# Fitting a nanobody to the helices of a homoaconitase subunit

A phenylalanine near the start of a helix sits in the middle of this site, with nonpolar side chains nearby and charged ones toward the rim. It belongs to the small subunit of a methanogen homoaconitase, and the binder is a 117-residue nanobody. Every structure and binding outcome here comes from prediction, and none has been measured.

Target sequence: MDQIIRGRVWKFGDHIDTDVIIPGKYLRTTDMKVFAAHAMEGIDPDFSSNVRQGDIIVAGENFGCGSSREQAPLALKHAGISCVVARSFARIFFRNAINVGLPIIEADIECAQGDVCNIDLQQGKVRCGDKDYPGTKLPGFLLEILTDGGLVAHRKKLNTN

Starting nanobody: EVQLVESGGGLVQTGGSLRLSCTASGSSISEYLLGWYRQVPGTQYELVAGINHLDDTLYEDSVKGRFTISRDNAKNTLYLQMNSLKPEDTGMYYCAGFDFESFTESWGQGTQVTVSS

In silico complex, binder last:
Amino acid sequence: MDQIIRGRVWKFGDHIDTDVIIPGKYLRTTDMKVFAAHAMEGIDPDFSSNVRQGDIIVAGENFGCGSSREQAPLALKHAGISCVVARSFARIFFRNAINVGLPIIEADIECAQGDVCNIDLQQGKVRCGDKDYPGTKLPGFLLEILTDGGLVAHRKKLNTN
Amino acid sequence: EVQLVESGGGLVQTGGSLRLSCTASGSSISEYLLGWYRQVPGTQYELVAGINHLDDTLYEDSVKGRFTISRDNAKNTLYLQMNSLKPEDTGMYYCAGFDFESFTESWGQGTQVTVSS
């Protein structure tokens, strides 16, 4: 594993719940384009139209709290988010992110909207501007699953690569 | 903490089959993310197959169609059915598990699989 994730930051606060990430009214479909088009709609209605492939989310405590929704990390992944950096993740969101192949890292970093960060998941490090921040290393087992695109991609009709 | 013990390795001819077992003790693995790894001598470890708590599975391309990962929560056991074995499948096979509740990773000590020509 030698992948460095580089992306533009979307900055959010604490307790970004799954209804914020993907509102419940969109959960009746299996269309990934619908999830992507409405990602983060609960807090930033322009997110899906302005996000670029490879962008990074930086958030505070308890990202992904609320009800368990595989659609939440799927919405972020298919909108083009390459990694979520948060001070902490809700346990259920963490599991779902690994399962769908959305990279995540726990780190406490200082950055602004639009900053560019580099993330080394293997070493558990985040660099924003000229500052380096330690993050929690993912165990190698989880990192391998993320590299393979997650587990949900093999389930029935959901083949997202 | 969970303890993982592999069994079922051995010597087999090309085209043969083996079934690996990984029995867990100490905790239930029903909510774990589980997998089989292998190491061919002189190489890095590679993930062979993975299975989550919902029985979604992932396979390395070279084993798709030949290997099947499964588990039996009642027996607290993970399996790898290996069919149509090839010499390049030779290696040390490890069972691994990750518990999202405690954020801990556990590994077995490995079982040797040798496939002769």
């Amino acid at each position: 594993m030698d992948q460095i994730i580089r992306g533009r930051v979307w900055k959010f606060g604490d307790h970004i719940d799954t209804d914020v990430i993907i509102p419940g009214k969109y959960l009746r479909t299996t269309d990934m384009k619908v999830f992507a088009a409405h990602a983060m709609e609960g807090i930033d209605p322009d997110f899906s139209s302005n996000v670029r492939q490879g962008d990074i989310i930086v958030a505070g405590e308890n990202f992904g709290c609320g009800s368990s929704r595989e659609q939440a990390p799927l919405a972020l992944k298919h909108a083009g988010i390459s990694c979520v950096v948060a001070r902490s993740f809700a346990r259920i969101f963490f599991r779902n992110a690994i399962n769908v192949g959305l990279p995540i890292i726990e780190a406490d970093i200082e950055c602004a909207q639009g900053d560019v960060c580099n993330i080394d998941l293997q070493q558990g490090k985040v660099r924003c501007g000229d500052k380096d921040y330690p993050g929690t290393k993912l165990p190698g087992f989880l990192l391998e699953i993320l590299t393979d695109g997650g587990l949900v991609a093999h389930r029935k009709k959901l083949n997202t690569n | 903490e969970v303890q993982l013990v592999e069994s079922g390795g051995g010597l087999v001819q090309t085209g043969g089959s083996l079934r690996l077992s990984c029995t867990a003790s100490g905790s239930s693995i029903s909510e774990y993310l589980l997998g089989w790894y292998r190491q061919v001598p002189g190489t890095q470890y590679e993930l062979v197959a993975g299975i989550n708590h919902l029985d979604d599975t992932l396979y390395e391309d070279s084993v798709k169609g030949r290997f099947t990962i499964s588990r039996d929560n009642a027996k607290n056991t993970l399996y790898l059915q290996m069919n149509s074995l090839k010499p390049e499948d030779t290696g040390m096979y490890y069972c691994a598990g990750f518990d999202f509740e405690s954020f801990t990773e556990s590994w077995g000590q490995g079982t040797q699989v040798t496939v002769s020509s």

Residues are numbered sequentially along each chain, not by an antibody scheme. Each design adds one mutation to the baseline, the best design up to that point.

## Beside the target's L151 and F141

What does L58→Q do in the binder's CDR2, where the leucine rests against the target's D148, L151 and H154? The design is predicted to bind worse and is set aside. The glutamine cannot be placed with confidence, but a polar amide is probably a poor substitute for a hydrocarbon next to L151.

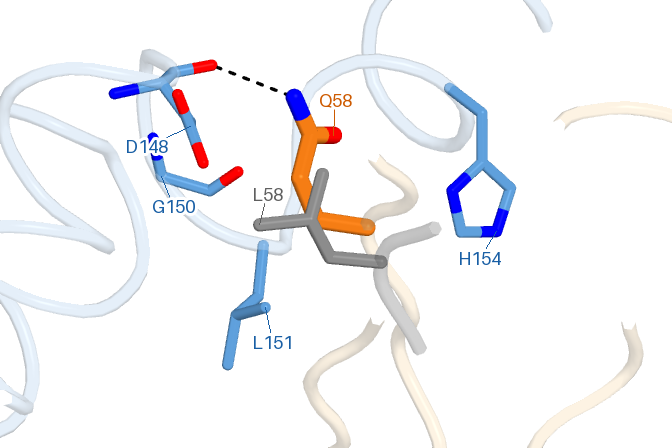
L58→Q beside the target's D148, G150, L151 and H154, with the old side chain gray, the new one orange and the target's residues blue. Only one of the repeated predictions is pictured each time, with dashes for its possible hydrogen bonds; the text goes by what most predictions agree on, which may be fewer bonds.

How does E105→L fare in CDR3, where the glutamate touches the target's P139 and hydrogen-bonds to the backbone of F141? The mutation is predicted to be advantageous and enters the baseline. Leucine gives up both contacts and lies against F141 instead. In this setting, the nonpolar contact may make up for the lost bond.

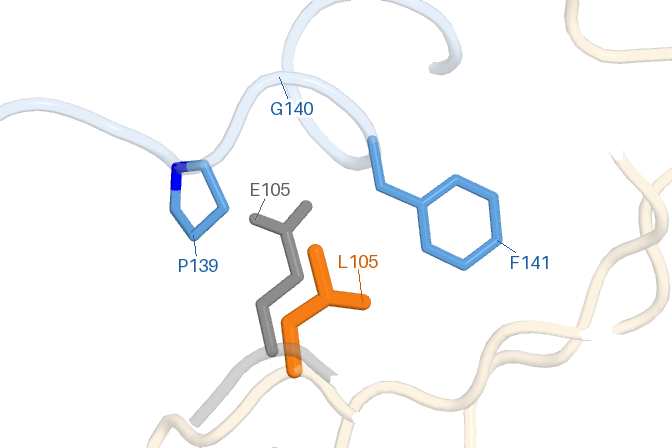
E105→L with the target's P139, G140 and F141.

What follows from G35→L in CDR1, at a glycine that only grazes the target's F141? Predicted binding is weaker. The leucine makes hardly more contact than the glycine. Although the binder's L33 gains the target's I145, its Y37 and L47 lose F141 and its F98 loses P139, which suggests that added bulk here disturbs the surrounding fit.

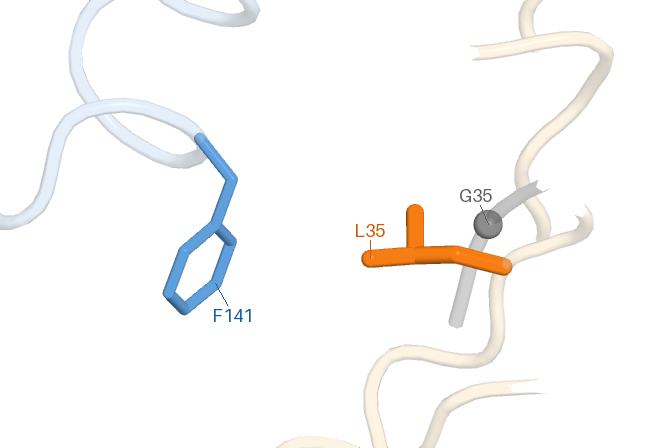
G35→L near the target's F141.

What about L58→N, with the leucine now lying against the target's L151 and H154? This is predicted to be very damaging, and no reliable bound arrangement emerges. Asparagine branches where leucine does but is polar, so it likely shares glutamine's difficulty on this patch.

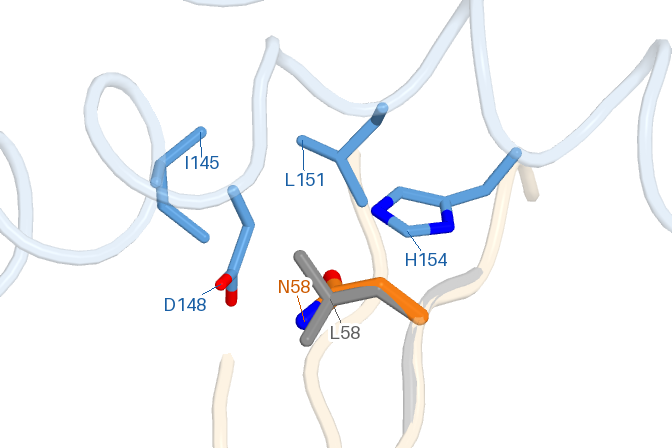
L58→N, laid onto the baseline's pose, with the target's I145, D148, L151 and H154.

## The polar contacts and the CDR2 face

How does the interface respond to E31→Y in CDR1, where the glutamate forms a salt bridge with the target's R95? The design is predicted to bind much worse. Tyrosine only brushes R95. An aromatic ring can stack against arginine, but this one apparently offers little in return for the lost charge pair.

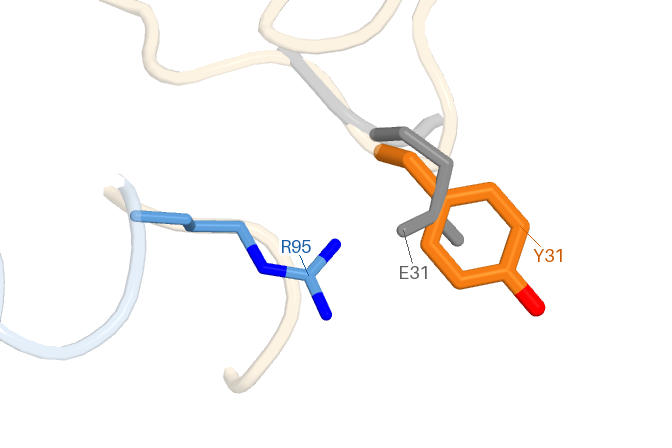
E31→Y next to the target's R95.

What happens with L58→V, a smaller hydrocarbon in place of the leucine that meets the target's L151 and H154? Predicted binding is weaker. Valine still reaches both and touches D148 too, so the contacts alone do not explain the drop. Leucine's length and shape may matter as well as its nonpolar character.

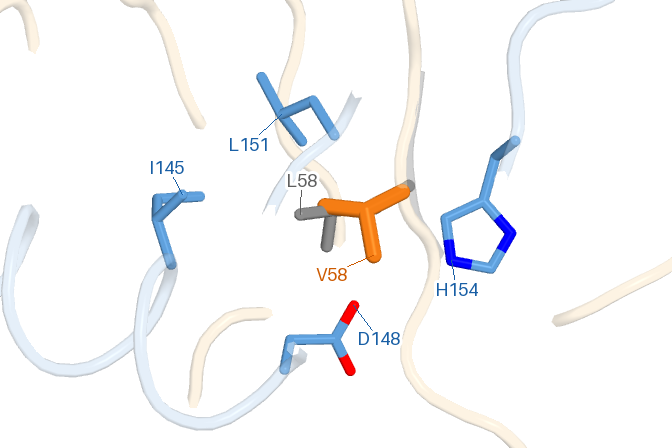
L58→V with the target's I145, D148, L151 and H154.

And N52→Q in CDR2, where the asparagine hydrogen-bonds to the target's N99 and sits against both N99 and L151? Predicted binding is far weaker, and the modelled complex is too uncertain to read. Glutamine keeps the amide but adds a carbon, which may carry it beyond the position the hydrogen bond needs.

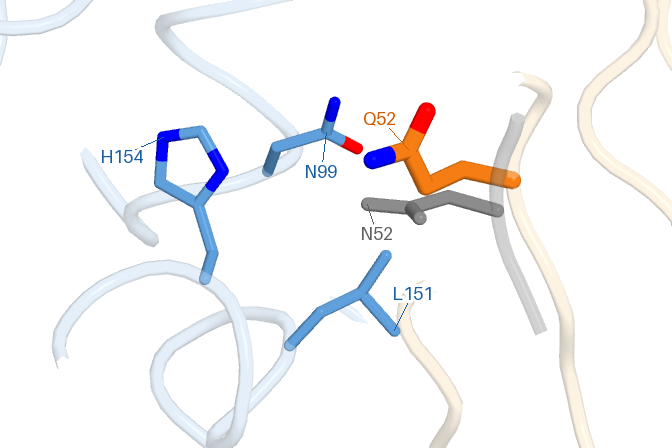
N52→Q with the target's N99, L151 and H154.

## Where the loops meet the framework

What is the effect of L34→V in CDR1, at a leucine with only marginal contact to the target's F141? It is predicted to be highly damaging, with no dependable pose. This position usually points into a nanobody's core, so a shorter side chain may weaken the support beneath the loop.

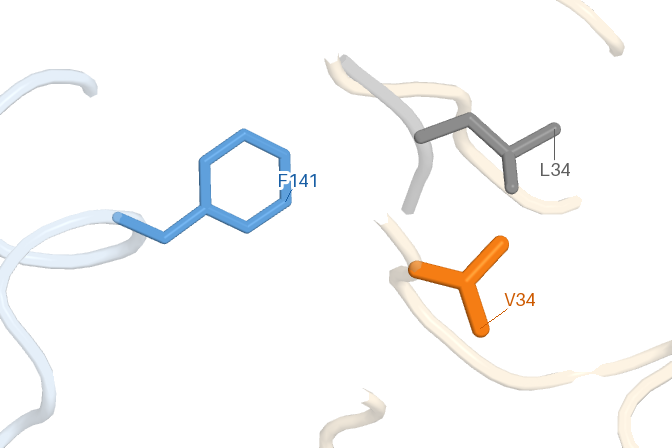
L34→V near the target's F141.

How does L33→I compare, next door, where the leucine presses against the target's F141? The design is predicted to bind much worse. Isoleucine keeps F141 and also reaches I145 and L151, so lost contacts are not the explanation. Its branch close to the backbone may fit less comfortably, even though it touches more residues.

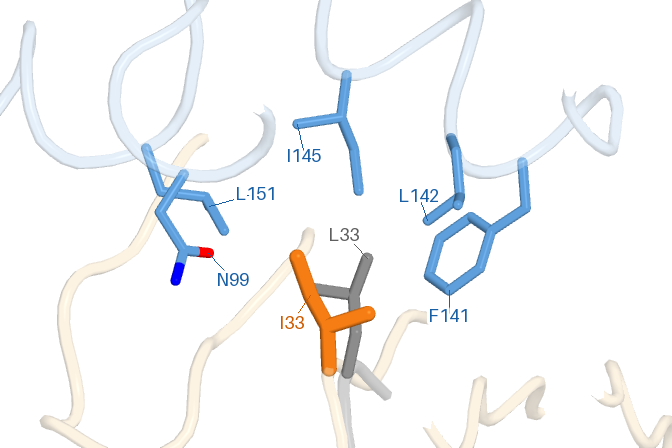
L33→I among the target's N99, F141, L142, I145 and L151.

What comes of T57→I in CDR2, where the threonine skims the target's L151, H154 and L158? Predicted binding falls sharply. Isoleucine stays at the fringe of L151 and H154, while the binder's N52 loses its hydrogen bond to the target's N99. Threonine may help hold the loop in the shape that bond requires.

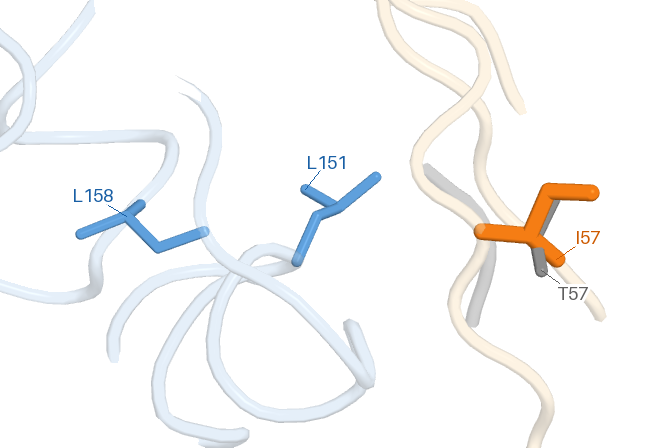
T57→I with the target's L151 and L158.

What does G35→Y do, placing a ring at the glycine just within reach of the target's F141? The mutation is predicted to be severely damaging, and the binding pose is uncertain. Together with the leucine result, this suggests that there is little room for a bulky side chain here.

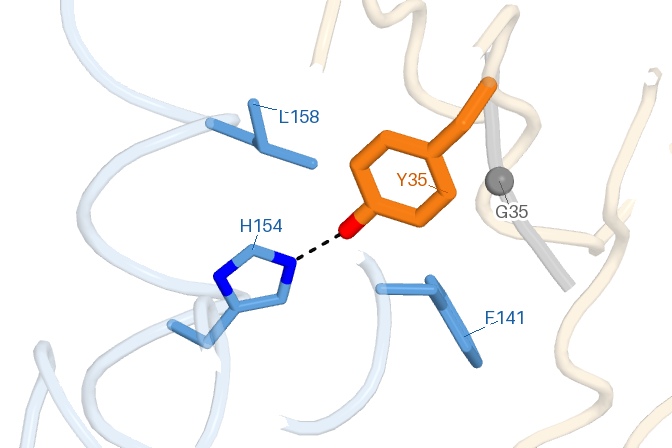
G35→Y with the target's F141, H154 and L158.

How about A96→I at the base of CDR3, where the alanine makes scant contact with the target's F141? The design is predicted to bind better and becomes the baseline, carrying L105 with it. Isoleucine sits directly against F141. It probably fills space beside the ring that a methyl group leaves open.

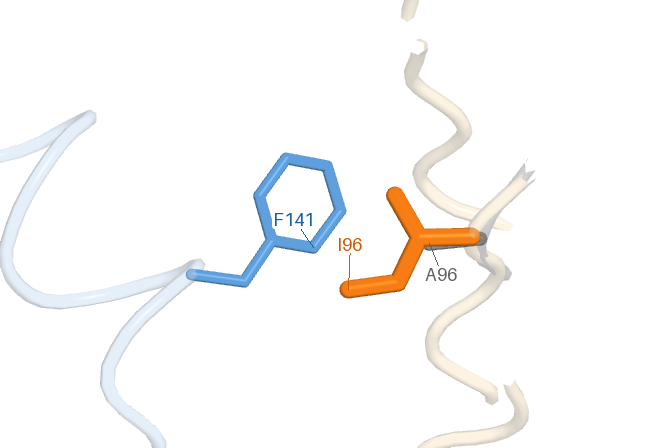
A96→I beside the target's F141.

Where does G50→E lead, at a CDR2 glycine on the edge of the target's L151? Predicted binding is much weaker, and no trustworthy pose is found. Glutamate brings both bulk and charge close to a nonpolar surface, and either could be responsible.

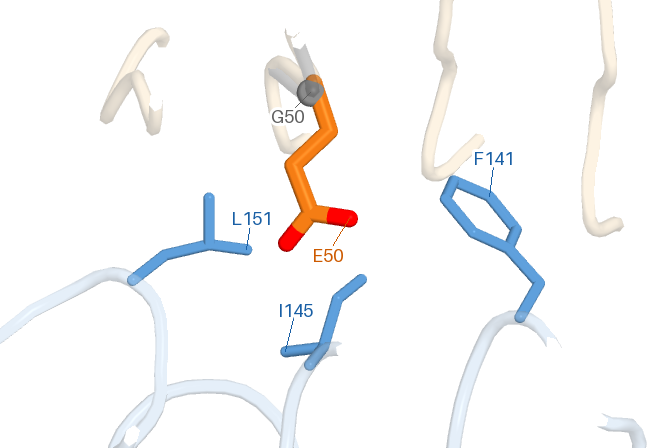
G50→E, laid onto the baseline's pose, with the target's F141, I145 and L151.

What of N52→Y, replacing the asparagine that hydrogen-bonds to the target's N99 and touches L151? This design is predicted to bind far worse, and its placement on the target is unresolved. Like glutamine, tyrosine is longer than asparagine, so the position seems to call for a short polar group.

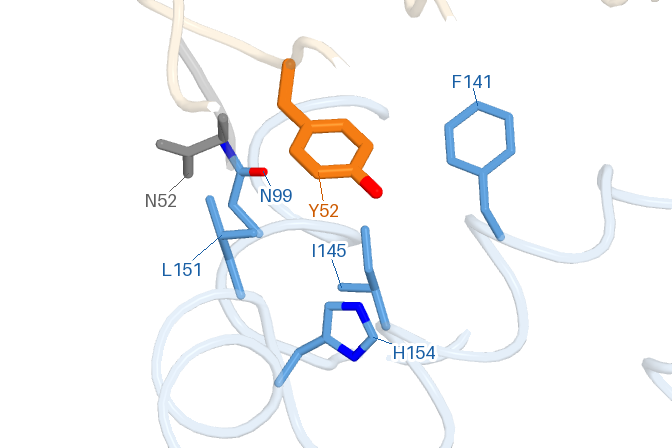
N52→Y among the target's N99, F141, I145, L151 and H154.

## Along CDR3 and CDR2

What happens with L105→E, which restores glutamate where the leucine leans on the target's F141? The mutation is predicted to be advantageous and is carried forward. The hydrogen bond to the F141 backbone returns, and the binder's F100 gains contact with the target's L142.

The opposite swap is also favored earlier, when the binder has A96. With I96 covering F141, a second nonpolar contact may be worth less than the hydrogen bond, though variation between predictions could also account for the reversal.

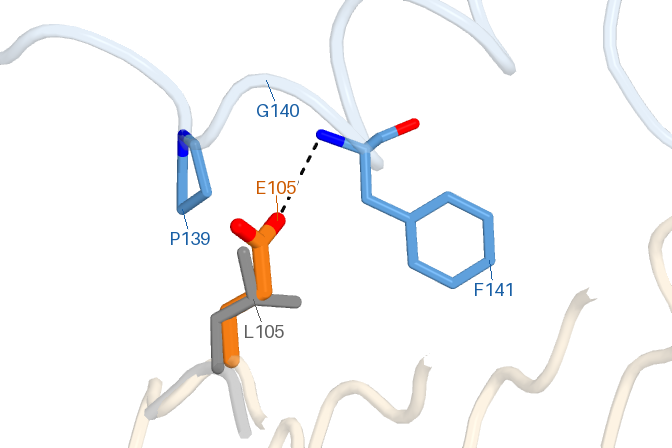
L105→E with the target's P139, G140 and F141.

How does F103→L fare in CDR3, where the ring lies against the target's F94 and P139? It is predicted to be tolerated, with essentially no change, and the baseline keeps phenylalanine. Leucine holds F94 but loses P139, while the binder's L58 picks up the target's I145. Nonpolar contact with F94 may be enough here without an aromatic ring.

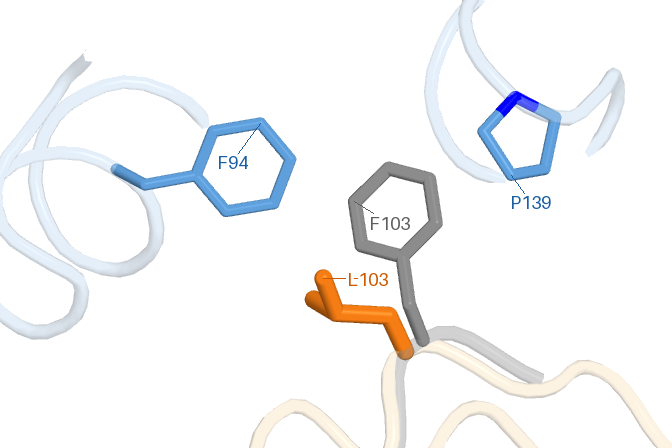
F103→L with the target's F94 and P139.

What does L58→P do to the leucine's footing on the target's D148, L151 and H154? The design is predicted to bind much worse. Proline keeps L151 and H154 but loses D148, and the binder's N52 no longer fits snugly against the target's N99. Proline lacks leucine's reach, and its constrained backbone may also distort CDR2.

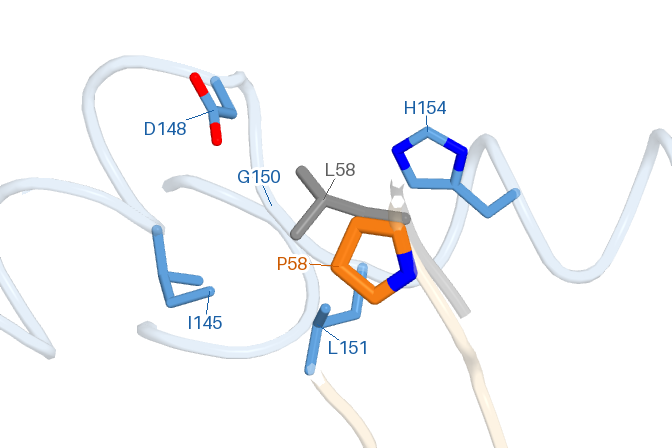
L58→P with the target's I145, D148, G150, L151 and H154.

## The whole interface

The best design overall is the baseline with I96 and the restored E105. It is predicted to bind far better than the starting nanobody, and its modelled interface is confident. Because position 105 ends where it began, A96→I is the only difference between the two.

Final nanobody: EVQLVESGGGLVQTGGSLRLSCTASGSSISEYLLGWYRQVPGTQYELVAGINHLDDTLYEDSVKGRFTISRDNAKNTLYLQMNSLKPEDTGMYYCIGFDFESFTESWGQGTQVTVSS

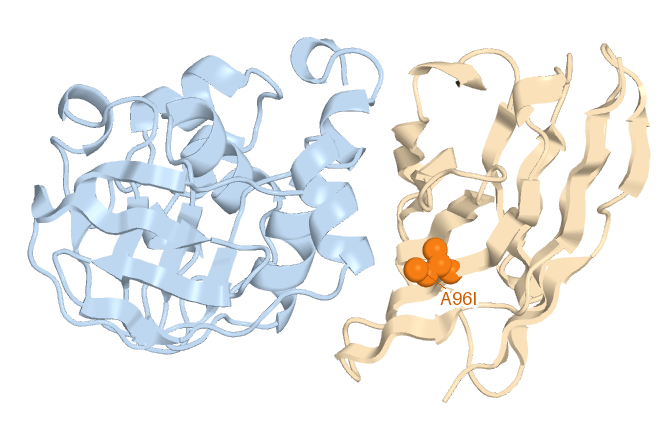
The final complex, with the target pale blue, the binder pale orange and the side chain that differs from the start shown as orange spheres.

What does this target want from a binder? The predictions favor a close nonpolar fit around its F141, supplied by the binder's L33, Y37, L47, I96 and F98. Isoleucine is preferred to alanine at 96, and leucine to isoleucine at 33. With I96 present, glutamate is favored at 105, where it hydrogen-bonds to the F141 backbone.

Beside that center, the binder's F100 covers the target's F94, R95, I98 and L142, and either phenylalanine or leucine serves at 103 against F94. On the CDR2 side, the target's D148, L151 and H154 suit leucine at 58 better than any replacement tried.

Among the polar contacts, the predictions favor the binder's E31 opposite the target's R95 and the short amide of N52 opposite N99. Salt bridges from the binder's D56 to R155 and from E101 to R91 complete the modelled rim, although neither position is varied.

The changes to avoid, by these predictions, are bulk at the binder's G35, glutamate at G50, longer side chains at 52, and polar or shorter ones at 58. L34 and T57 are also best kept, since even residues that scarcely meet the target may hold the loops in place.